# Mutating a minibinder against a DUF2272 domain-containing protein

The target, a DUF2272 domain-containing protein from Pseudomonadota, possibly one domain of it: MATAFATKLASLAEAEYDNYGGHHETTSRMATRIRKYWGDLGLGFPGVSTPWSAVFVSFFVKSAGATSSEFRFAPRHSEFVFQAIKNGKAETGVFRGRPIVSYAPKIGDIIQNNRNGNHFDFAHAAANHAYESHSAVVVEEGSDGSGRYVRTVGGNEADTVGDRVVRLKSNGLIKQPLADPTRFICVIETLK

The starting binder, 63 residues long: MKLRLLSVREVNPPDMPPSYAFRFRYRDSEGDERSIKQWIPITGESIADAQRDAERAALERLR

Structure prediction before any mutation:
């Protein structure tokens, strides 16, 4: 069952996809919006060509009402994942990083995945705060003829606000691709 | 590559002309299921013609 915070976070991310999805980052409309993601976090705008997927996630977590004492707002996914995993191990805080193998994602959670052919795993994410990755907000749970899934919305996906279907096993755990068993690294459980 | 229509909506944000927003499902080169949204300004053409224009533009972006 999603909390009010988790529902709001998912709703804000979904609305962003509705309003801006498909507008390339170099268009005036999207570039102005990307500048706001950086600016509302108190960060200088480095231009649209600098990856903005992490500030996208941070912006929406902040916009949904989380504070800096609850979530590590950062321009790098590995930074807020690192803090969330520390919280999860300590059983503290309201954003707790969980292993893919033992936690079923829900609305308002944040799913982290590898990029660029990397194979970082949960142990790496628990020990390192600076490396390339991606993450996106769970906005939808569903099922179809191919089974269960969640849908995520993320920033800087093909240079726009984009979405992805993440397939689940019948028990709700994320299904790692057979050929890429570290595709997904961590799920940040949103308890707020 | 094959695009599957998921939805189309008329949208009129204050900073753009009135448009159709088409959403298509596709599978990327890594096997991930994604959507691509393509905006087409409403110019009096049929929605079917706008859809063909949207599909062409989306495929070009995915090339």
């Amino acid at each position: 069952m999603a909390t009010a915070f988790a529902t709001k976070l998912a709703s804000l991310a979904e609305a962003e996809y509705d309003n801006y999805g498909g507008h390339h980052e170099t268009t005036s409309r999207m570039a102005t919006r990307i500048r706001k993601y950086w600016g509302d976090l108190g960060l200088g705008f480095p231009g649209v060509s600098t990856p903005w997927s992490a500030v996208f996630v941070s912006f929406f977590v902040k916009s949904a009402g989380a504070t800096s004492s609850e979530f590590r707002f950062a321009p790098r996914h590995s930074e807020f994942v690192f803090q969330a995993i520390k919280n999860g191990k300590a059983e503290t805080g309201v954003f707790r990083g969980r292993p893919i193998v033992s936690y079923a994602p829900k609305i308002g959670d944040i799913i982290q995945n590898n990029r660029n052919g990397n194979h970082f795993d949960f142990a790496h994410a628990a020990a390192n705060h600076a490396y390339e990755s991606h993450s996106a907000v769970v906005v939808e749970e569903g099922s179809d003829g191919s089974g269960r899934y969640v849908r995520t919305v993320g920033g800087n996906e093909a240079d726009t606000v984009g979405d992805r279907v993440v397939r689940l096993k019948s028990n709700g755990l994320i299904k790692q691709p057979l050929a890429d068993p570290t595709r997904f690294i961590c799920v940040i459980e949103t308890l707020k | 590559m094959k695009l599957r229509l998921l939805s189309v909506r008329e949208v009129n944000p204050p900073d753009m002309p009135p448009s159709y927003a088409f959403r298509f499902r596709y599978r990327d080169s890594e096997g991930d299921e994604r959507s691509i949204k393509q905006w087409i300004p409403i110019t009096g053409e049929s929605i079917a013609d706008a859809q063909r224009d949207a599909e062409r533009a989306a495929l070009e972006r995915l090339r």

The site has two parts. One is a helix-and-loop surface formed by target Tyr17 through His24, together with Arg29. The other centres on target strand residues Asp163, Arg164 and Val165, where the binder's third strand docks among charged side chains.

All structures and effects on binding here are computed, not measured, and may be mistaken. Each mutant is made from, and compared with, the best design so far, called the reference.

## 1. Valine in place of Met16

Met16, in a binder loop, lies against target His23 and Arg29. The valine mutant ranks worse. Val16 holds no lasting contact, the binder shifts, and neighbouring Asp15 loses its salt bridge to target Arg29. A short, branched side chain probably lacks the necessary reach.

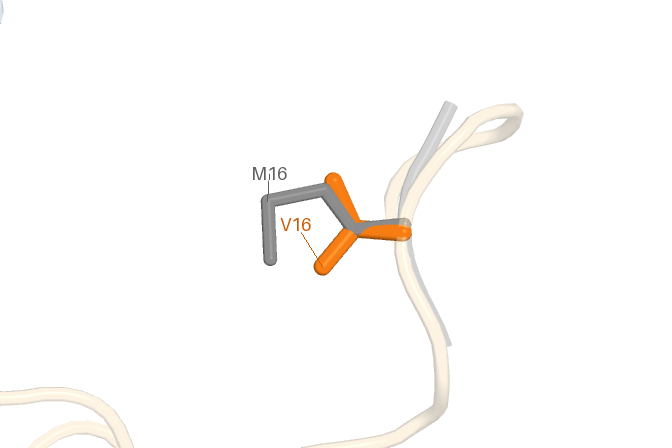
Valine (orange) replaces binder Met16 (gray), with the old binder overlaid on the new pose; target residues, blue in other close-ups, are too distant to appear. These views use one predicted model apiece and draw its polar contacts as dashes; a bond that most other predictions lack is treated as absent in the text.

## 2. Aspartate in place of Ser35

On the binder's third strand, Ser35 hydrogen-bonds to target Asp163 through both backbone and side chain. Aspartate ranks far worse. It still touches Asp163, but both bonds disappear, and the adjacent negative charges likely repel.

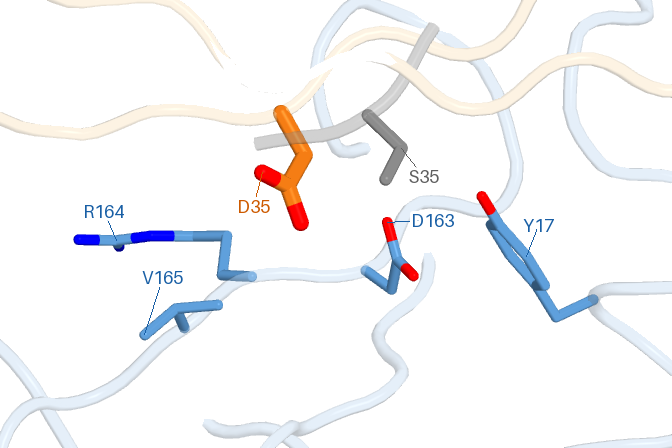
Aspartate replaces binder Ser35 beside target Tyr17, Asp163, Arg164 and Val165.

## 3. Serine in place of Asp15

The binder's loop residue Asp15 rests against target Arg29 in a salt bridge. With serine, the design ranks worse. Ser15 finds no stable partner, the pose changes, and binder Met16 leaves target His23 and Arg29. The charge pair appears to anchor this loop.

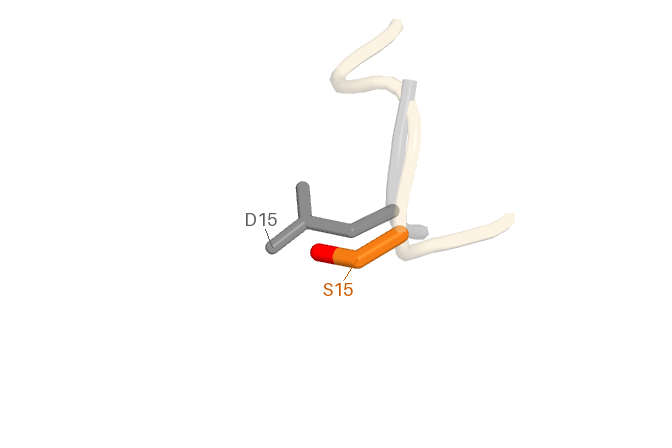
Serine replaces binder Asp15, with the old binder overlaid on the new pose and no target residue near enough to draw.

## 4. Tryptophan in place of Ser35

This mutation puts a large aromatic ring where binder Ser35 bonds to target Asp163. The mutant ranks far worse. It cannot be placed reliably on the target, plausibly because the ring does not fit where the strands meet.

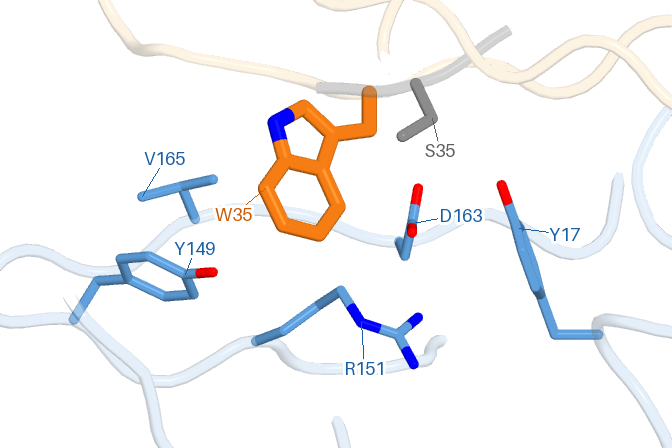
Tryptophan replaces binder Ser35 among target Tyr17, Tyr149, Arg151, Asp163 and Val165.

## 5. Glutamate in place of Met16

Glutamate brings similar length and a negative charge to the spot where binder Met16 touches target His23 and Arg29. It ranks worse. No lasting contact forms, even with the arginine. Taken with valine, this suggests that the position needs both reach and nonpolar character.

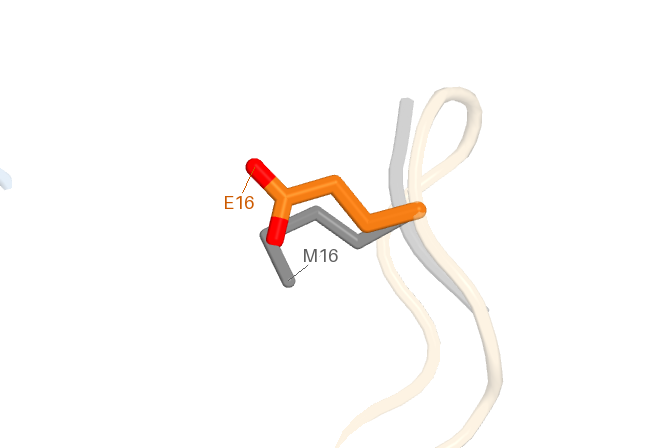
Glutamate replaces binder Met16, with the old binder overlaid on the new pose and no target residue within drawing range.

## 6. Arginine in place of Lys37

Lys37, on the binder's third strand, lies against target Tyr17 and Gly21 and hydrogen-bonds to the backbone of Tyr17 and Asp18. Arginine ranks far worse. It keeps the Asp18 bond and adds a salt bridge there, but leaves Tyr17 and Gly21, while binder Asp15 and Met16 also lose contacts. Its broad guanidinium group may fit this spot poorly.

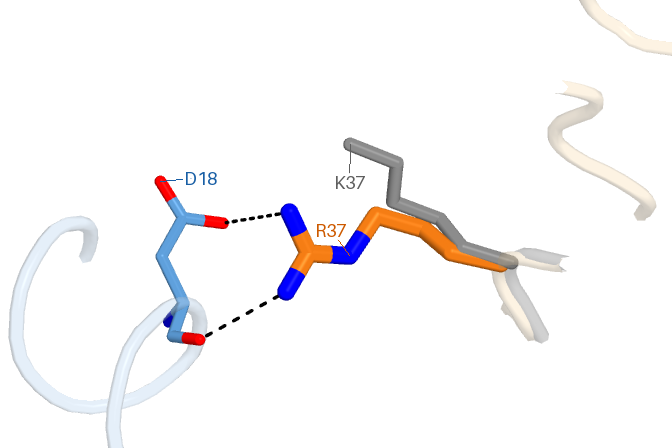
Arginine replaces binder Lys37 near target Asp18, with the old binder overlaid on the new pose.

## 7. Glutamine in place of Glu33

Glu33, also on the binder's third strand, touches target Val165, pairs with it backbone to backbone, and forms a salt bridge with target Arg167. This mutant ranks better and becomes the reference. Gln33 preserves the Val165 contacts and hydrogen-bonds to Arg167, while binder Trp39 gains contact with target Asn19. A neutral amide may cost less to remove from water, though the contacts alone do not explain the gain.

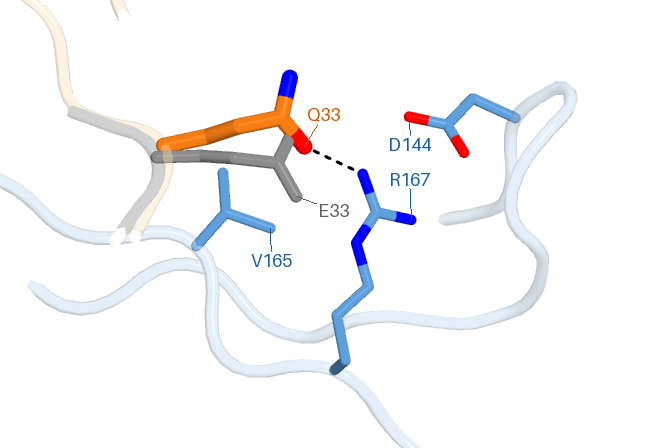
Glutamine replaces binder Glu33 beside target Asp144, Val165 and Arg167.

## 8. Phenylalanine in place of Pro13

Pro13 touches target Arg29 from the binder's loop. Phenylalanine ranks better and is carried forward with Gln33. The ring reaches target Asn19 as well as Arg29. Elsewhere, binder Ser35 gains a hydrogen bond to target Tyr17, and binder Arg61 meets target His24 and Ala158. The benefit could come from these adjustments or simply from lifting proline's constraint on the loop.

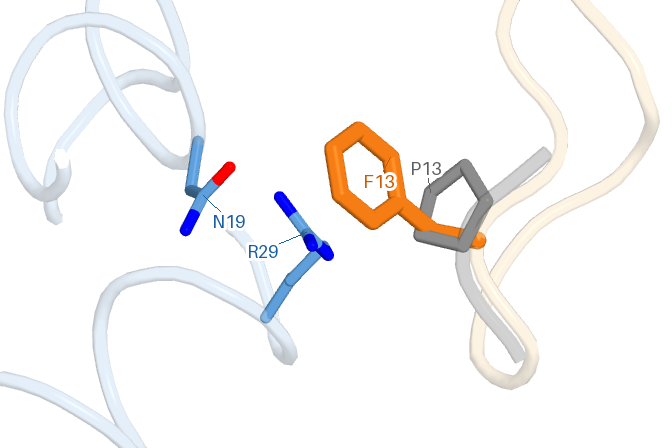
Phenylalanine replaces binder Pro13 next to target Asn19 and Arg29.

## 9. Arginine in place of Asp32

From the binder's third strand, Asp32 forms salt bridges with target Arg164 and Arg183. Reversing its charge gives a mutant that ranks far worse. No dependable pose emerges, probably because three arginines would be crowded together.

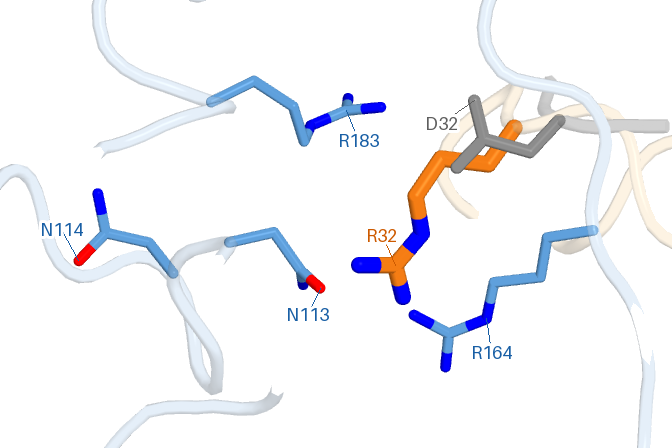
Arginine replaces binder Asp32 near target Asn113, Asn114, Arg164 and Arg183.

## 10. Glutamate in place of Lys37

In the current reference, binder Lys37 touches target Tyr17 and Gly21 and bonds to the backbone of Asp18. The glutamate mutant ranks far worse, and its placement is uncertain. A carboxylate cannot donate hydrogen bonds to backbone carbonyls, and target Asp18 likely repels it.

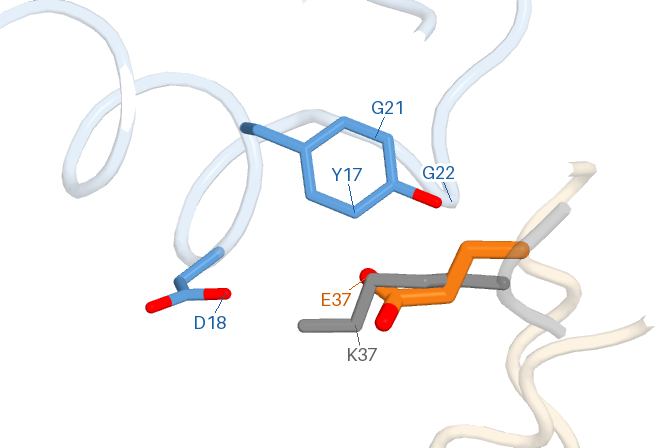
Glutamate replaces binder Lys37 beside target Tyr17, Asp18, Gly21 and Gly22.

## 11. Glycine in place of Asp15

Binder Asp15 still pairs with target Arg29 in the reference. With glycine there, the design ranks far worse. Gly15 makes no persistent contact, and binder Met16 also slips off Arg29. As with serine, the loop seems to lose its anchor, and glycine's flexibility may add to the cost.

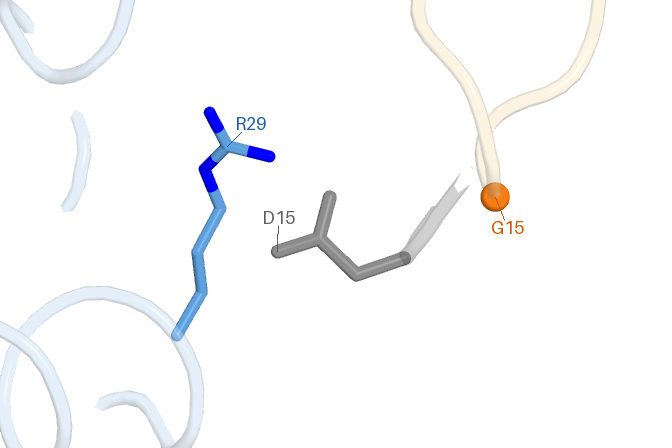
Glycine replaces binder Asp15 near target Arg29.

## 12. Glycine in place of Asp32

The side chain of binder Asp32 bridges target Arg164 and Arg183. Glycine ranks far worse. Both bridges vanish, and a new one from binder Glu30 to target Arg183 apparently cannot compensate. Since glycine introduces no repelling charge, the aspartate itself seems to matter.

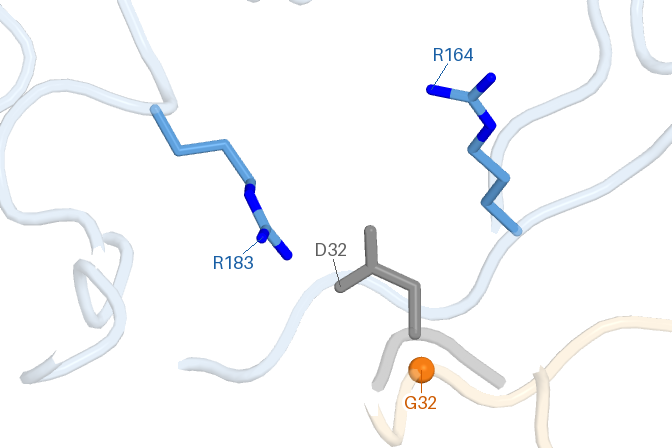
Glycine replaces binder Asp32 opposite target Arg164 and Arg183.

## 13. Leucine in place of Phe13

Phe13 in the binder's loop rests on target Asn19 and Arg29. The ranking is essentially unchanged with leucine, so the reference keeps phenylalanine. Leu13 only grazes those two residues, which suggests that the earlier gain owes more to removing proline than to aromatic packing.

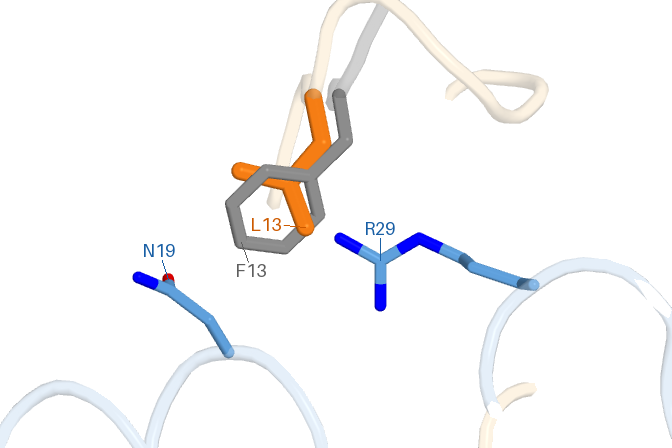
Leucine replaces binder Phe13 beside target Asn19 and Arg29.

## 14. Histidine in place of Trp39

Trp39, on the binder's third strand, covers target Asn19 and His23 and hydrogen-bonds to the backbone of Gly21. The histidine mutant ranks far worse. Of these contacts only His23 remains, and binder Met16 loses its packing too. The smaller ring probably cannot span this surface while supplying the hydrogen bond.

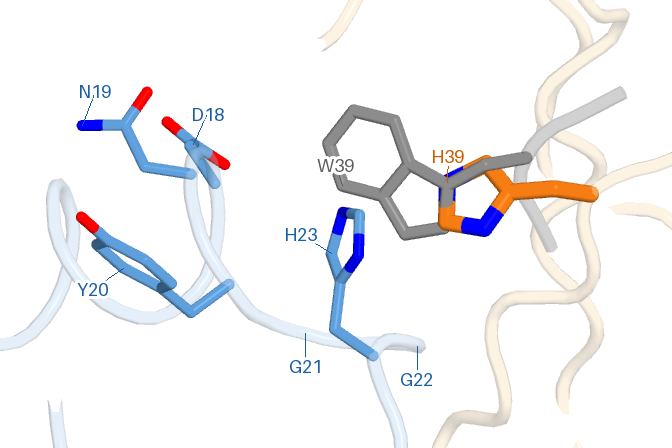
Histidine replaces binder Trp39 along the target stretch from Asp18 to His23.

## 15. Valine in place of Arg34

Arg34, on the same binder strand, forms a salt bridge with target Glu157 and lies against target Asp163 and the like-charged Arg164. Valine ranks far worse. It touches only Arg164. Losing the bridge and the long side chain's packing likely outweighs any relief from repulsion.

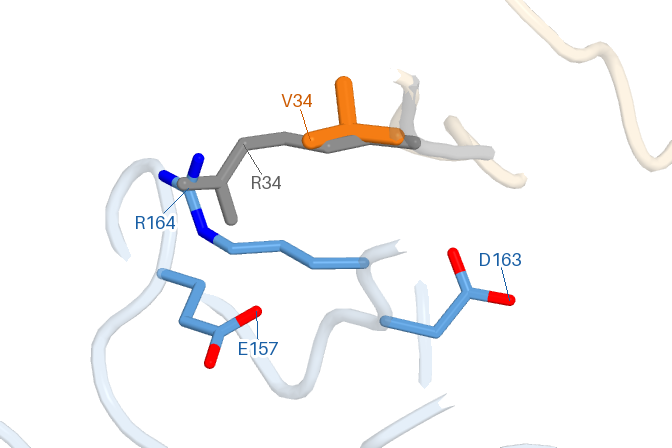
Valine replaces binder Arg34 near target Glu157, Asp163 and Arg164.

## 16. Glutamine in place of Lys37

Here a neutral amide goes where binder Lys37 touches target Tyr17 and Gly21 and bonds to the backbone of Asp18. The mutant ranks better and becomes the reference. Gln37 stays against Tyr17 and hydrogen-bonds to the backbone of all three residues, while binder Arg23 moves its salt bridge from target Asp163 to Asp18. An amide can both donate and accept hydrogen bonds, which probably suits this backbone more than any of the charged groups tried.

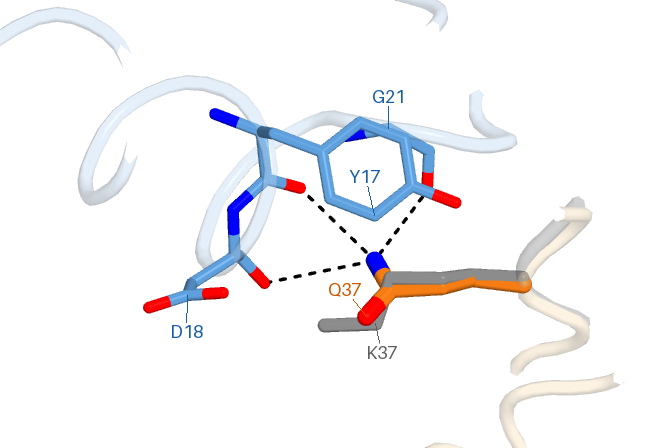
Glutamine replaces binder Lys37 beside target Tyr17, Asp18 and Gly21.

## What the target wants from a binder

The best design overall carries Phe13, Gln33 and Gln37: MKLRLLSVREVNFPDMPPSYAFRFRYRDSEGDQRSIQQWIPITGESIADAQRDAERAALERLR

It ranks far better than the starting binder, and its interface is predicted with confidence.

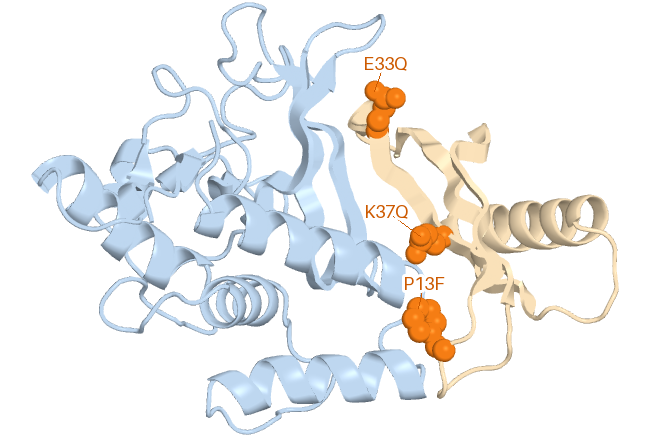
The final complex shows the target in pale blue and the binder in pale orange, with the mutated side chains as orange spheres.

The predictions favor an interface carried by the binder's third strand. Position 32 calls for an acid facing target Arg164 and Arg183, and position 34 for a long, basic side chain reaching target Glu157. Between them, neutral Gln33 pairs with target Val165 and bonds to Arg167. Small, polar Ser35 suits target Asp163. Farther along, an amide at 37 and tryptophan's large ring at 39 match the target stretch from Tyr17 to His23, through packing and hydrogen bonds to its backbone.

In the binder's loop, the predictions favor Asp15 paired with target Arg29, and long, nonpolar Met16 against target His23 and Arg29. At position 13, phenylalanine and leucine serve about equally, and proline less well.

The modelled results argue against removing the acids at binder positions 15 and 32, shrinking the side chains at 16, 34 or 39, putting an acid at 16, 35 or 37, and adding bulk at 35 or 37. An extra salt bridge is no guarantee of stronger predicted binding: Arg37 gains one and ranks far worse, whereas Gln33 gives one up and ranks better.